Reading a nanobody interface on a YlbF family regulator

How can a binder grip a mostly helical surface where polar and charged side chains surround a few greasy ones? Burying the greasy groups usually helps, but polar groups buried with them need partners to replace water. The target here is a YlbF family regulator from a Syntrophomonadaceae bacterium.

Target sequence: MSVFQKAKELALEIKQSQEYQEVRRTGQDVQNNEEARQIVEDIQNAQAQIEFFQNSGMPPSEEQIEEFNNIRLKMQGNSLIQAYLKAQDDYSQLMQQINQSISDEVNN

Starting nanobody: EVQLVESGGGLVQPGGSLRLSCAASGRLSSRGAMGWYRQAPGKGRELVAGILGNTGGTGYADSVKGRFTISRDNAKNTLYLQMNSLRPEDTAVYYCAFVAFRSTVYTRSDETYWGQGTLVTVSS

All structures are predictions, and every outcome is computed from them, not measured. Numbering runs sequentially along each chain, not by an antibody scheme. Mutations are always in the binder, and each variant is built on and compared with the reference, the leading design at that point.

1. Binder Arg31 in CDR1 forms a salt bridge with target Asp42 and rests on Asn45, while Leu52 in CDR2 meets target Gln49, Phe53 and Gln64. What do Arg31Lys and Leu52Ile do together? Result: Predicted affinity is essentially unchanged. Lysine keeps the salt bridge and adds a backbone hydrogen bond to Gln49, and isoleucine keeps leucine's partners. Preserving charge and greasiness probably explains the tie.

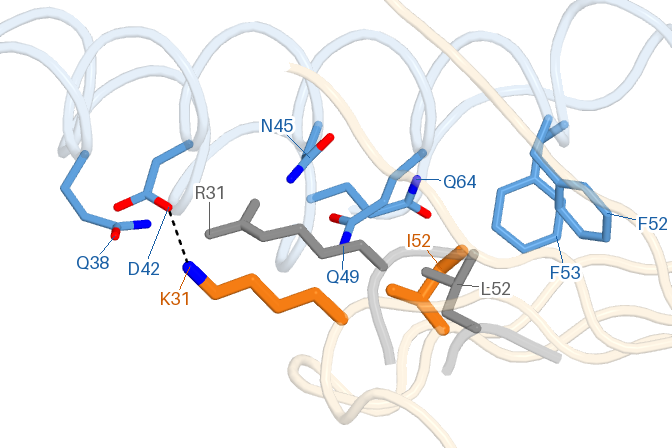
Arg31Lys and Leu52Ile near target Asp42, Gln49 and Phe53, with old side chains gray, new ones orange and target residues blue. In every panel, a dashed line is a polar contact in that particular model; the text follows the consensus of the predictions, so the two can differ.

2. Binder Arg31 pairs with target Asp42, and Asn54 in CDR2 hydrogen-bonds to target Gln49. How does Arg31Phe with Asn54Asp fare? Result: The pair is computed to be unfavorable. Aspartate retains the hydrogen bond, but phenylalanine loses the salt bridge and only grazes Asn45. Either the lost positive charge or the added negative one could hurt near this acidic surface.

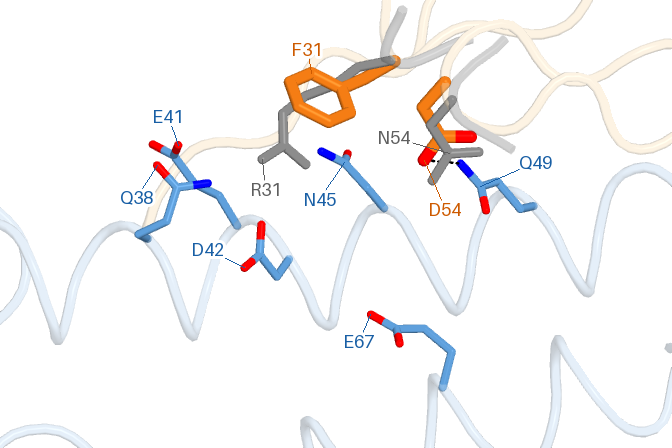
Arg31Phe and Asn54Asp near target Asp42, Asn45 and Gln49.

3. Binder Ala33 in CDR1 lies against target Phe52, and Phe101 in CDR3 covers target Ala48 and Gln49. What follows from Ala33Lys with Phe101Trp? Result: Predicted affinity falls sharply, and the complex cannot be modelled reliably. A buried charge or an oversized ring might be responsible, but their effects are not separated.

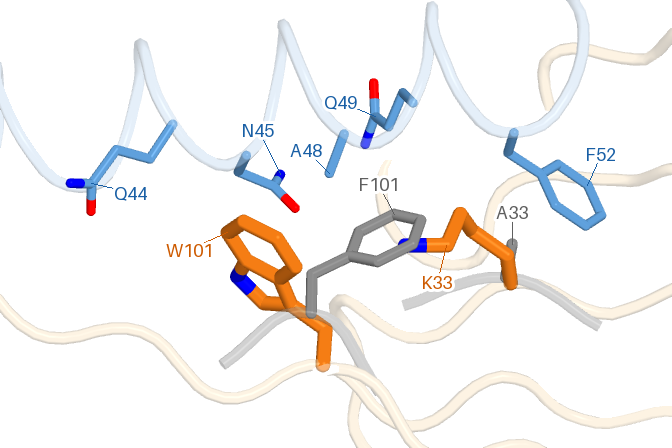
Ala33Lys and Phe101Trp near target Ala48, Gln49 and Phe52.

4. Binder Thr107 in CDR3 only brushes target Gln44. Does Thr107Gly matter? Result: The variant scores above the reference and replaces it. Glycine also just brushes Gln44, and binder Tyr106 loses a hydrogen bond to the backbone of target Gln28. Contacts do not explain the gain; glycine's backbone freedom may help the loop settle.

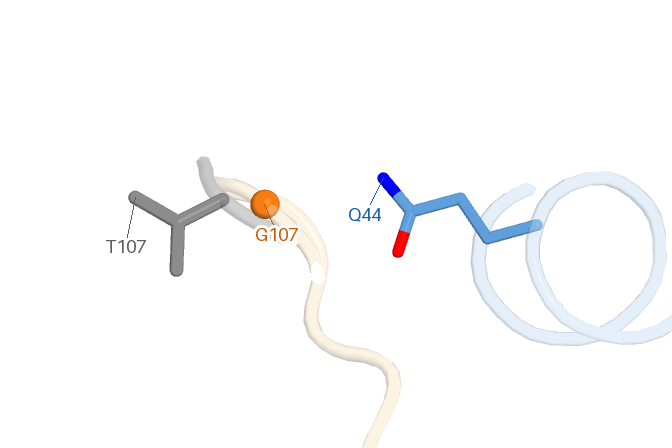
Thr107Gly beside target Gln44.

5. Binder Gly59 in CDR2 makes faint contact with target Phe53 and Met58. How does Gly59Phe compare? Result: It scores far below the reference, with no dependable binding geometry. Although the neighbors are greasy, there may be no room for a ring.

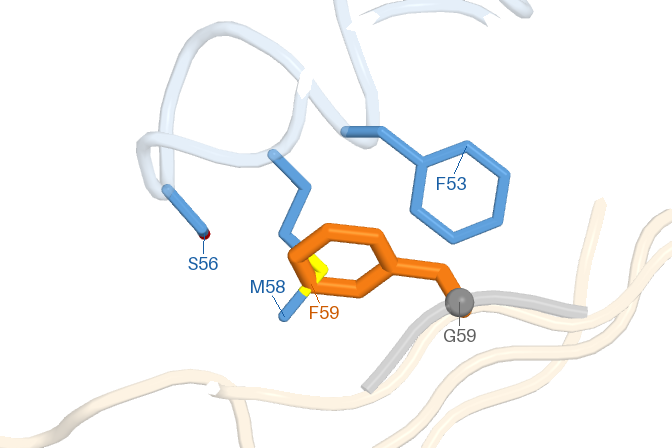
Gly59Phe, laid onto the reference pose, with target Phe53, Ser56 and Met58.

6. Binder Gly50 in CDR2 sits just within reach of target Phe52 and Phe53. What happens with Gly50Tyr? Result: The mutation is computed to be strongly unfavorable, and the binder's placement becomes uncertain. Tyrosine plausibly takes space that the target's rings need.

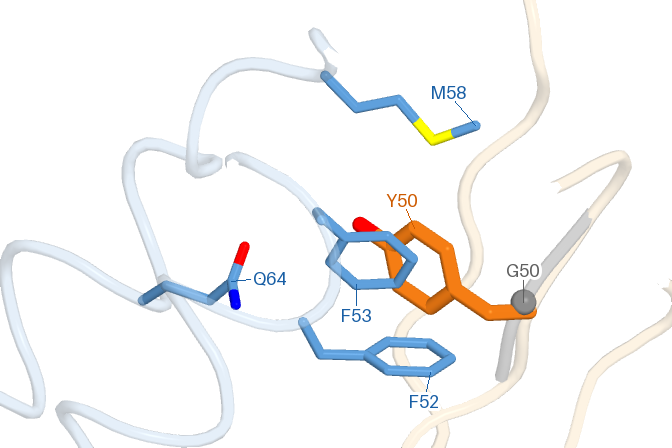
Gly50Tyr, laid onto the reference pose, with target Phe52, Phe53 and Met58.

7. Binder Arg31 still contacts target Asp42 and Asn45. What does Arg31Lys do alone? Result: Predicted affinity holds about steady. Lysine loses the salt bridge this time and merely skims target Gln38 and Asn45. That particular bridge seems dispensable, though positive charge nearby may still help.

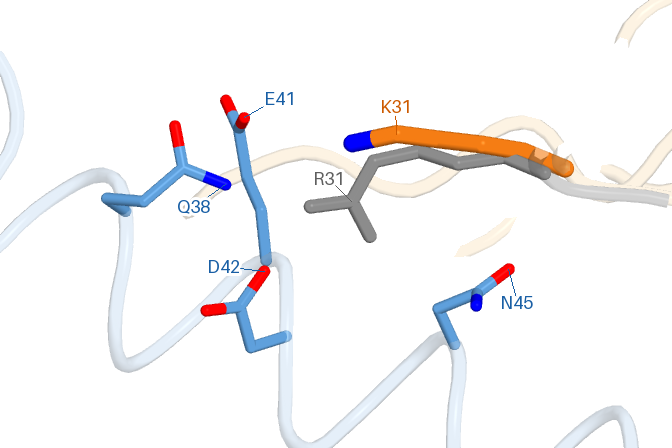
Arg31Lys near target Gln38, Asp42 and Asn45.

8. Binder Gly57 in CDR2 lightly touches target Phe53. What is the effect of Gly57Asn? Result: The variant scores level with the reference. Asparagine adds only glancing contacts with target Ser61, Glu63 and Gln64, suggesting a roomy, polar edge.

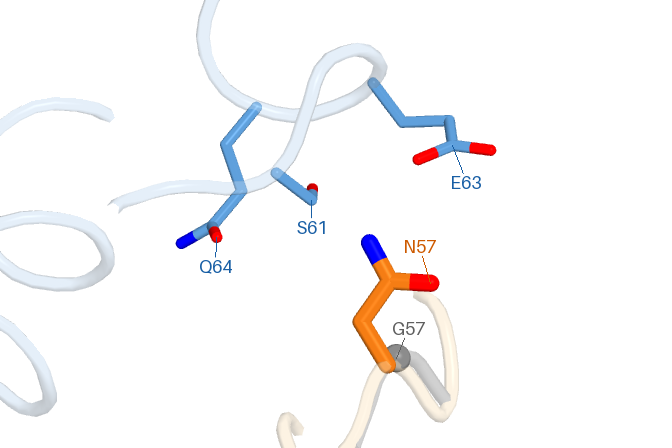
Gly57Asn near target Ser61, Glu63 and Gln64.

9. Binder Ile51 in CDR2 has marginal contact with target Phe53. Where does Ile51Leu land? Result: The swap is computed to be neutral. Leucine is similarly distant from target Phe52, so this side chain probably contributes little to the interface.

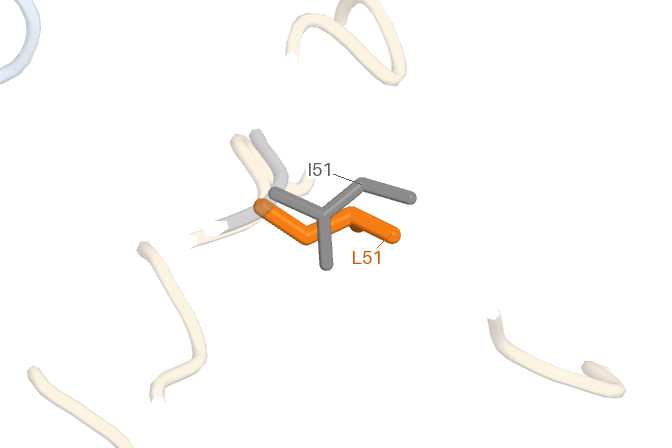
Ile51Leu, with no target residue close enough to be drawn.

10. Binder Gly57 grazes target Phe53, while Tyr106 in CDR3 lies over target Gly27 and hydrogen-bonds to Gln28. What comes of Gly57Asn with Tyr106Trp? Result: Predicted affinity rises, and this becomes the reference. Tryptophan gives up the hydrogen bond but spreads across target Arg24, Gly27 and Gln28, while asparagine stays peripheral. Since Gly57Asn alone is neutral, the likely source is the broader ring, which suits the flat spot that glycine leaves on a helix.

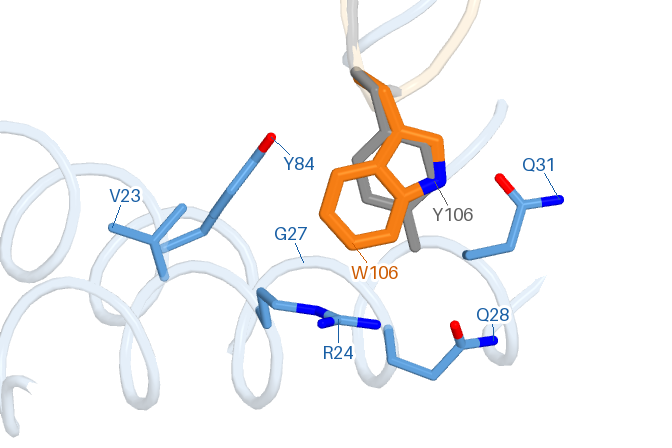
Tyr106Trp near target Arg24, Gly27 and Gln28.

11. Binder Gly59 remains at the fringe of target Phe53 and Met58. How does Gly59Met perform? Result: Predicted affinity falls steeply, even though methionine nestles against both residues. Together with Gly59Phe, this suggests that the position needs glycine's small size or backbone flexibility more than added contact.

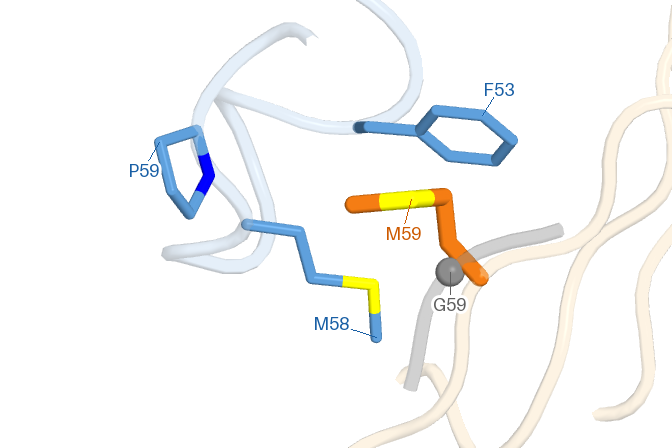
Gly59Met near target Phe53, Met58 and Pro59.

12. Binder Phe101 covers target Ala48 and Gln49, and Ser103 in CDR3 touches target Glu41 and Gln44 and hydrogen-bonds to the Asn45 backbone. What about Phe101Tyr with Ser103Tyr? Result: This variant scores far below the reference. Tyr103 hydrogen-bonds to Asn45, but Tyr101 loses Gln49, and binder Val105, Trp106 and Arg108 all shed contacts. The added bulk may displace the loop, though neither mutation can be singled out.

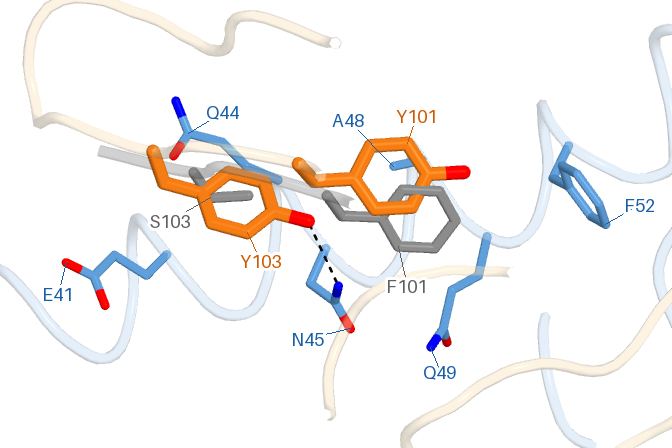
Phe101Tyr and Ser103Tyr near target Gln44, Asn45, Ala48 and Gln49.

13. Binder Gly107 brushes target Gln44, and Arg108 in CDR3 lies along target Gln44 and Ala48, forming a salt bridge with Glu51. What do Gly107Leu and Arg108Gln bring? Result: They are computed to be strongly unfavorable, despite some new contacts elsewhere. Leucine adds little, and glutamine keeps only Gln44. Lost charge pairing, lost loop flexibility or both could be the cause.

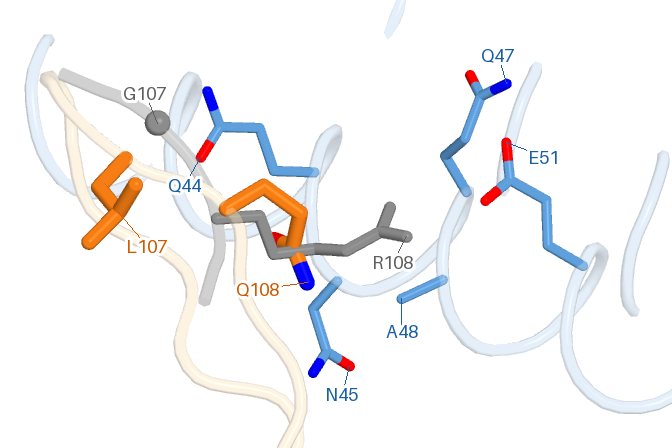
Gly107Leu and Arg108Gln near target Gln44, Ala48 and Glu51.

14. Binder Leu52 meets target Gln49, Phe53 and Gln64. What does Leu52Ile do by itself? Result: Predicted affinity hardly moves, so the reference stays. Isoleucine lets go of Gln64 but keeps the others, and either isomer seems able to cover Phe53.

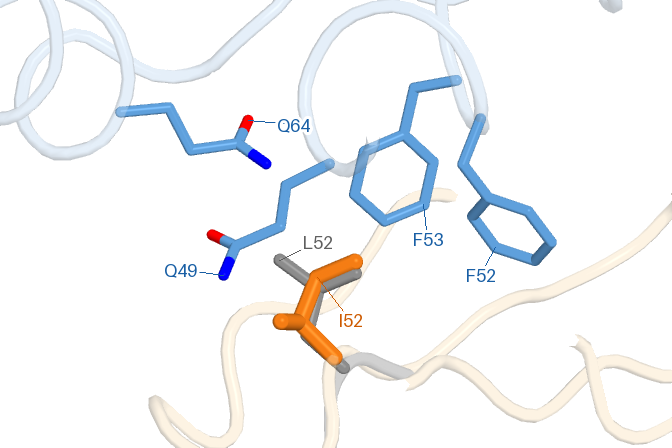
Leu52Ile near target Gln49, Phe53 and Gln64.

15. Binder Leu52 has those same partners, and Ser103 touches target Glu41 and Gln44 while bonding to the Asn45 backbone. How does Leu52Ile with Ser103Ala compare? Result: The pair is computed to be favorable and becomes the reference. Alanine keeps Glu41 and Gln44 without the hydrogen bond, and binder Arg31 gains a backbone hydrogen bond to target Gln49. Leu52Ile alone is neutral, which points to alanine, at least in this combination. Perhaps serine's bond does not repay the cost of stripping water from its hydroxyl.

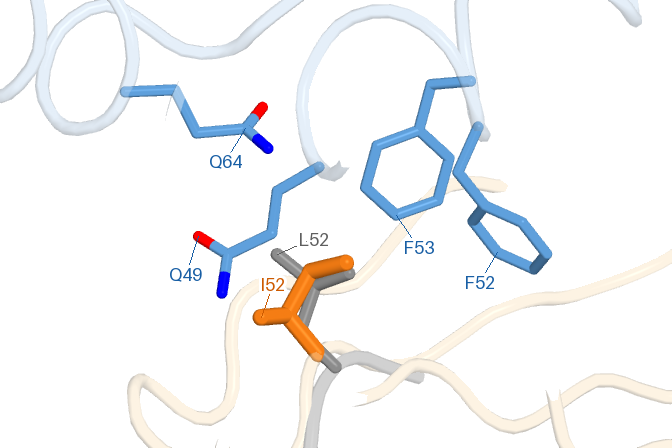
Leu52Ile near target Gln49, Phe52 and Phe53.

16. In CDR3, binder Val99 rests on target Phe52, and Val105 sits among target Gly27, Val30, Gln31, Arg37 and Tyr84, its backbone hydrogen-bonded to Tyr84. What follows from Val99Gln with Val105Phe? Result: Predicted affinity falls a long way. Glutamine scarcely reaches Phe52, and phenylalanine gains target Val40 but loses Gln31, Arg37 and the hydrogen bond. Binder Trp106 also loses Arg24 and Gln28. Polarity beside Phe52 or crowding around position 105 could each contribute.

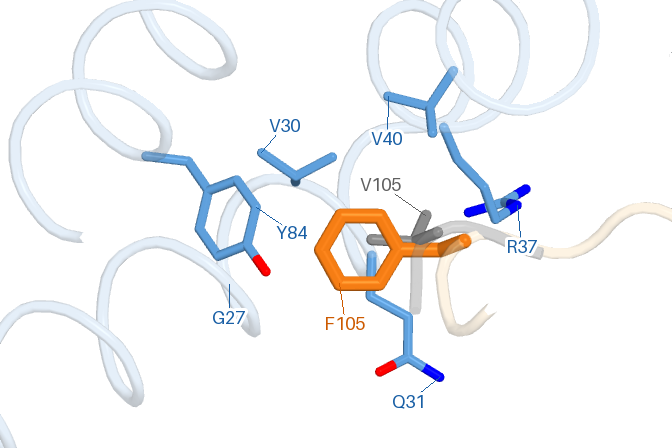
Val105Phe near target Val30, Arg37, Val40 and Tyr84.

The best design overall is variant 15, which carries Leu52Ile, Gly57Asn, Ser103Ala, Tyr106Trp and Thr107Gly. It scores far above the starting nanobody, and its interface is predicted with confidence.

Final sequence: EVQLVESGGGLVQPGGSLRLSCAASGRLSSRGAMGWYRQAPGKGRELVAGIIGNTGNTGYADSVKGRFTISRDNAKNTLYLQMNSLRPEDTAVYYCAFVAFRATVWGRSDETYWGQGTLVTVSS

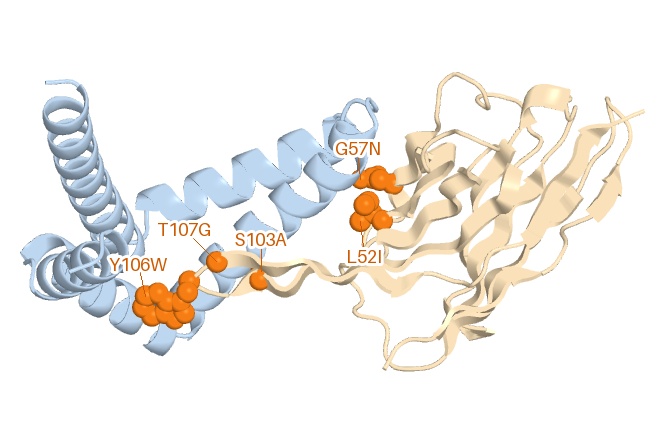
The final complex, with the target pale blue, the binder pale orange and side chains that differ from the start as orange spheres.

What does this target want from a binder? The predictions favor nonpolar cover for target Phe52 and Phe53, supplied by binder Ala33, framework Leu47, Val99 and leucine or isoleucine at 52. In CDR3, they favor Phe101 over target Ala48 and Gln49, a small residue at 103, compact Val105 beside target Tyr84, a broad ring at 106 over target Gly27, and glycine at 107. Among polar contacts, binder Arg108 pairs with target Glu51, Asn54 bonds to target Gln49, and arginine or lysine serves at 31 near target Asp42.

The predictions disfavor large side chains in place of binder Gly50 or Gly59. Less certainly, since the evidence comes from paired mutations, they disfavor polar groups against target Phe52, extra bulk at binder positions 101, 103 and 105, and loss of positive charge at 31 or 108.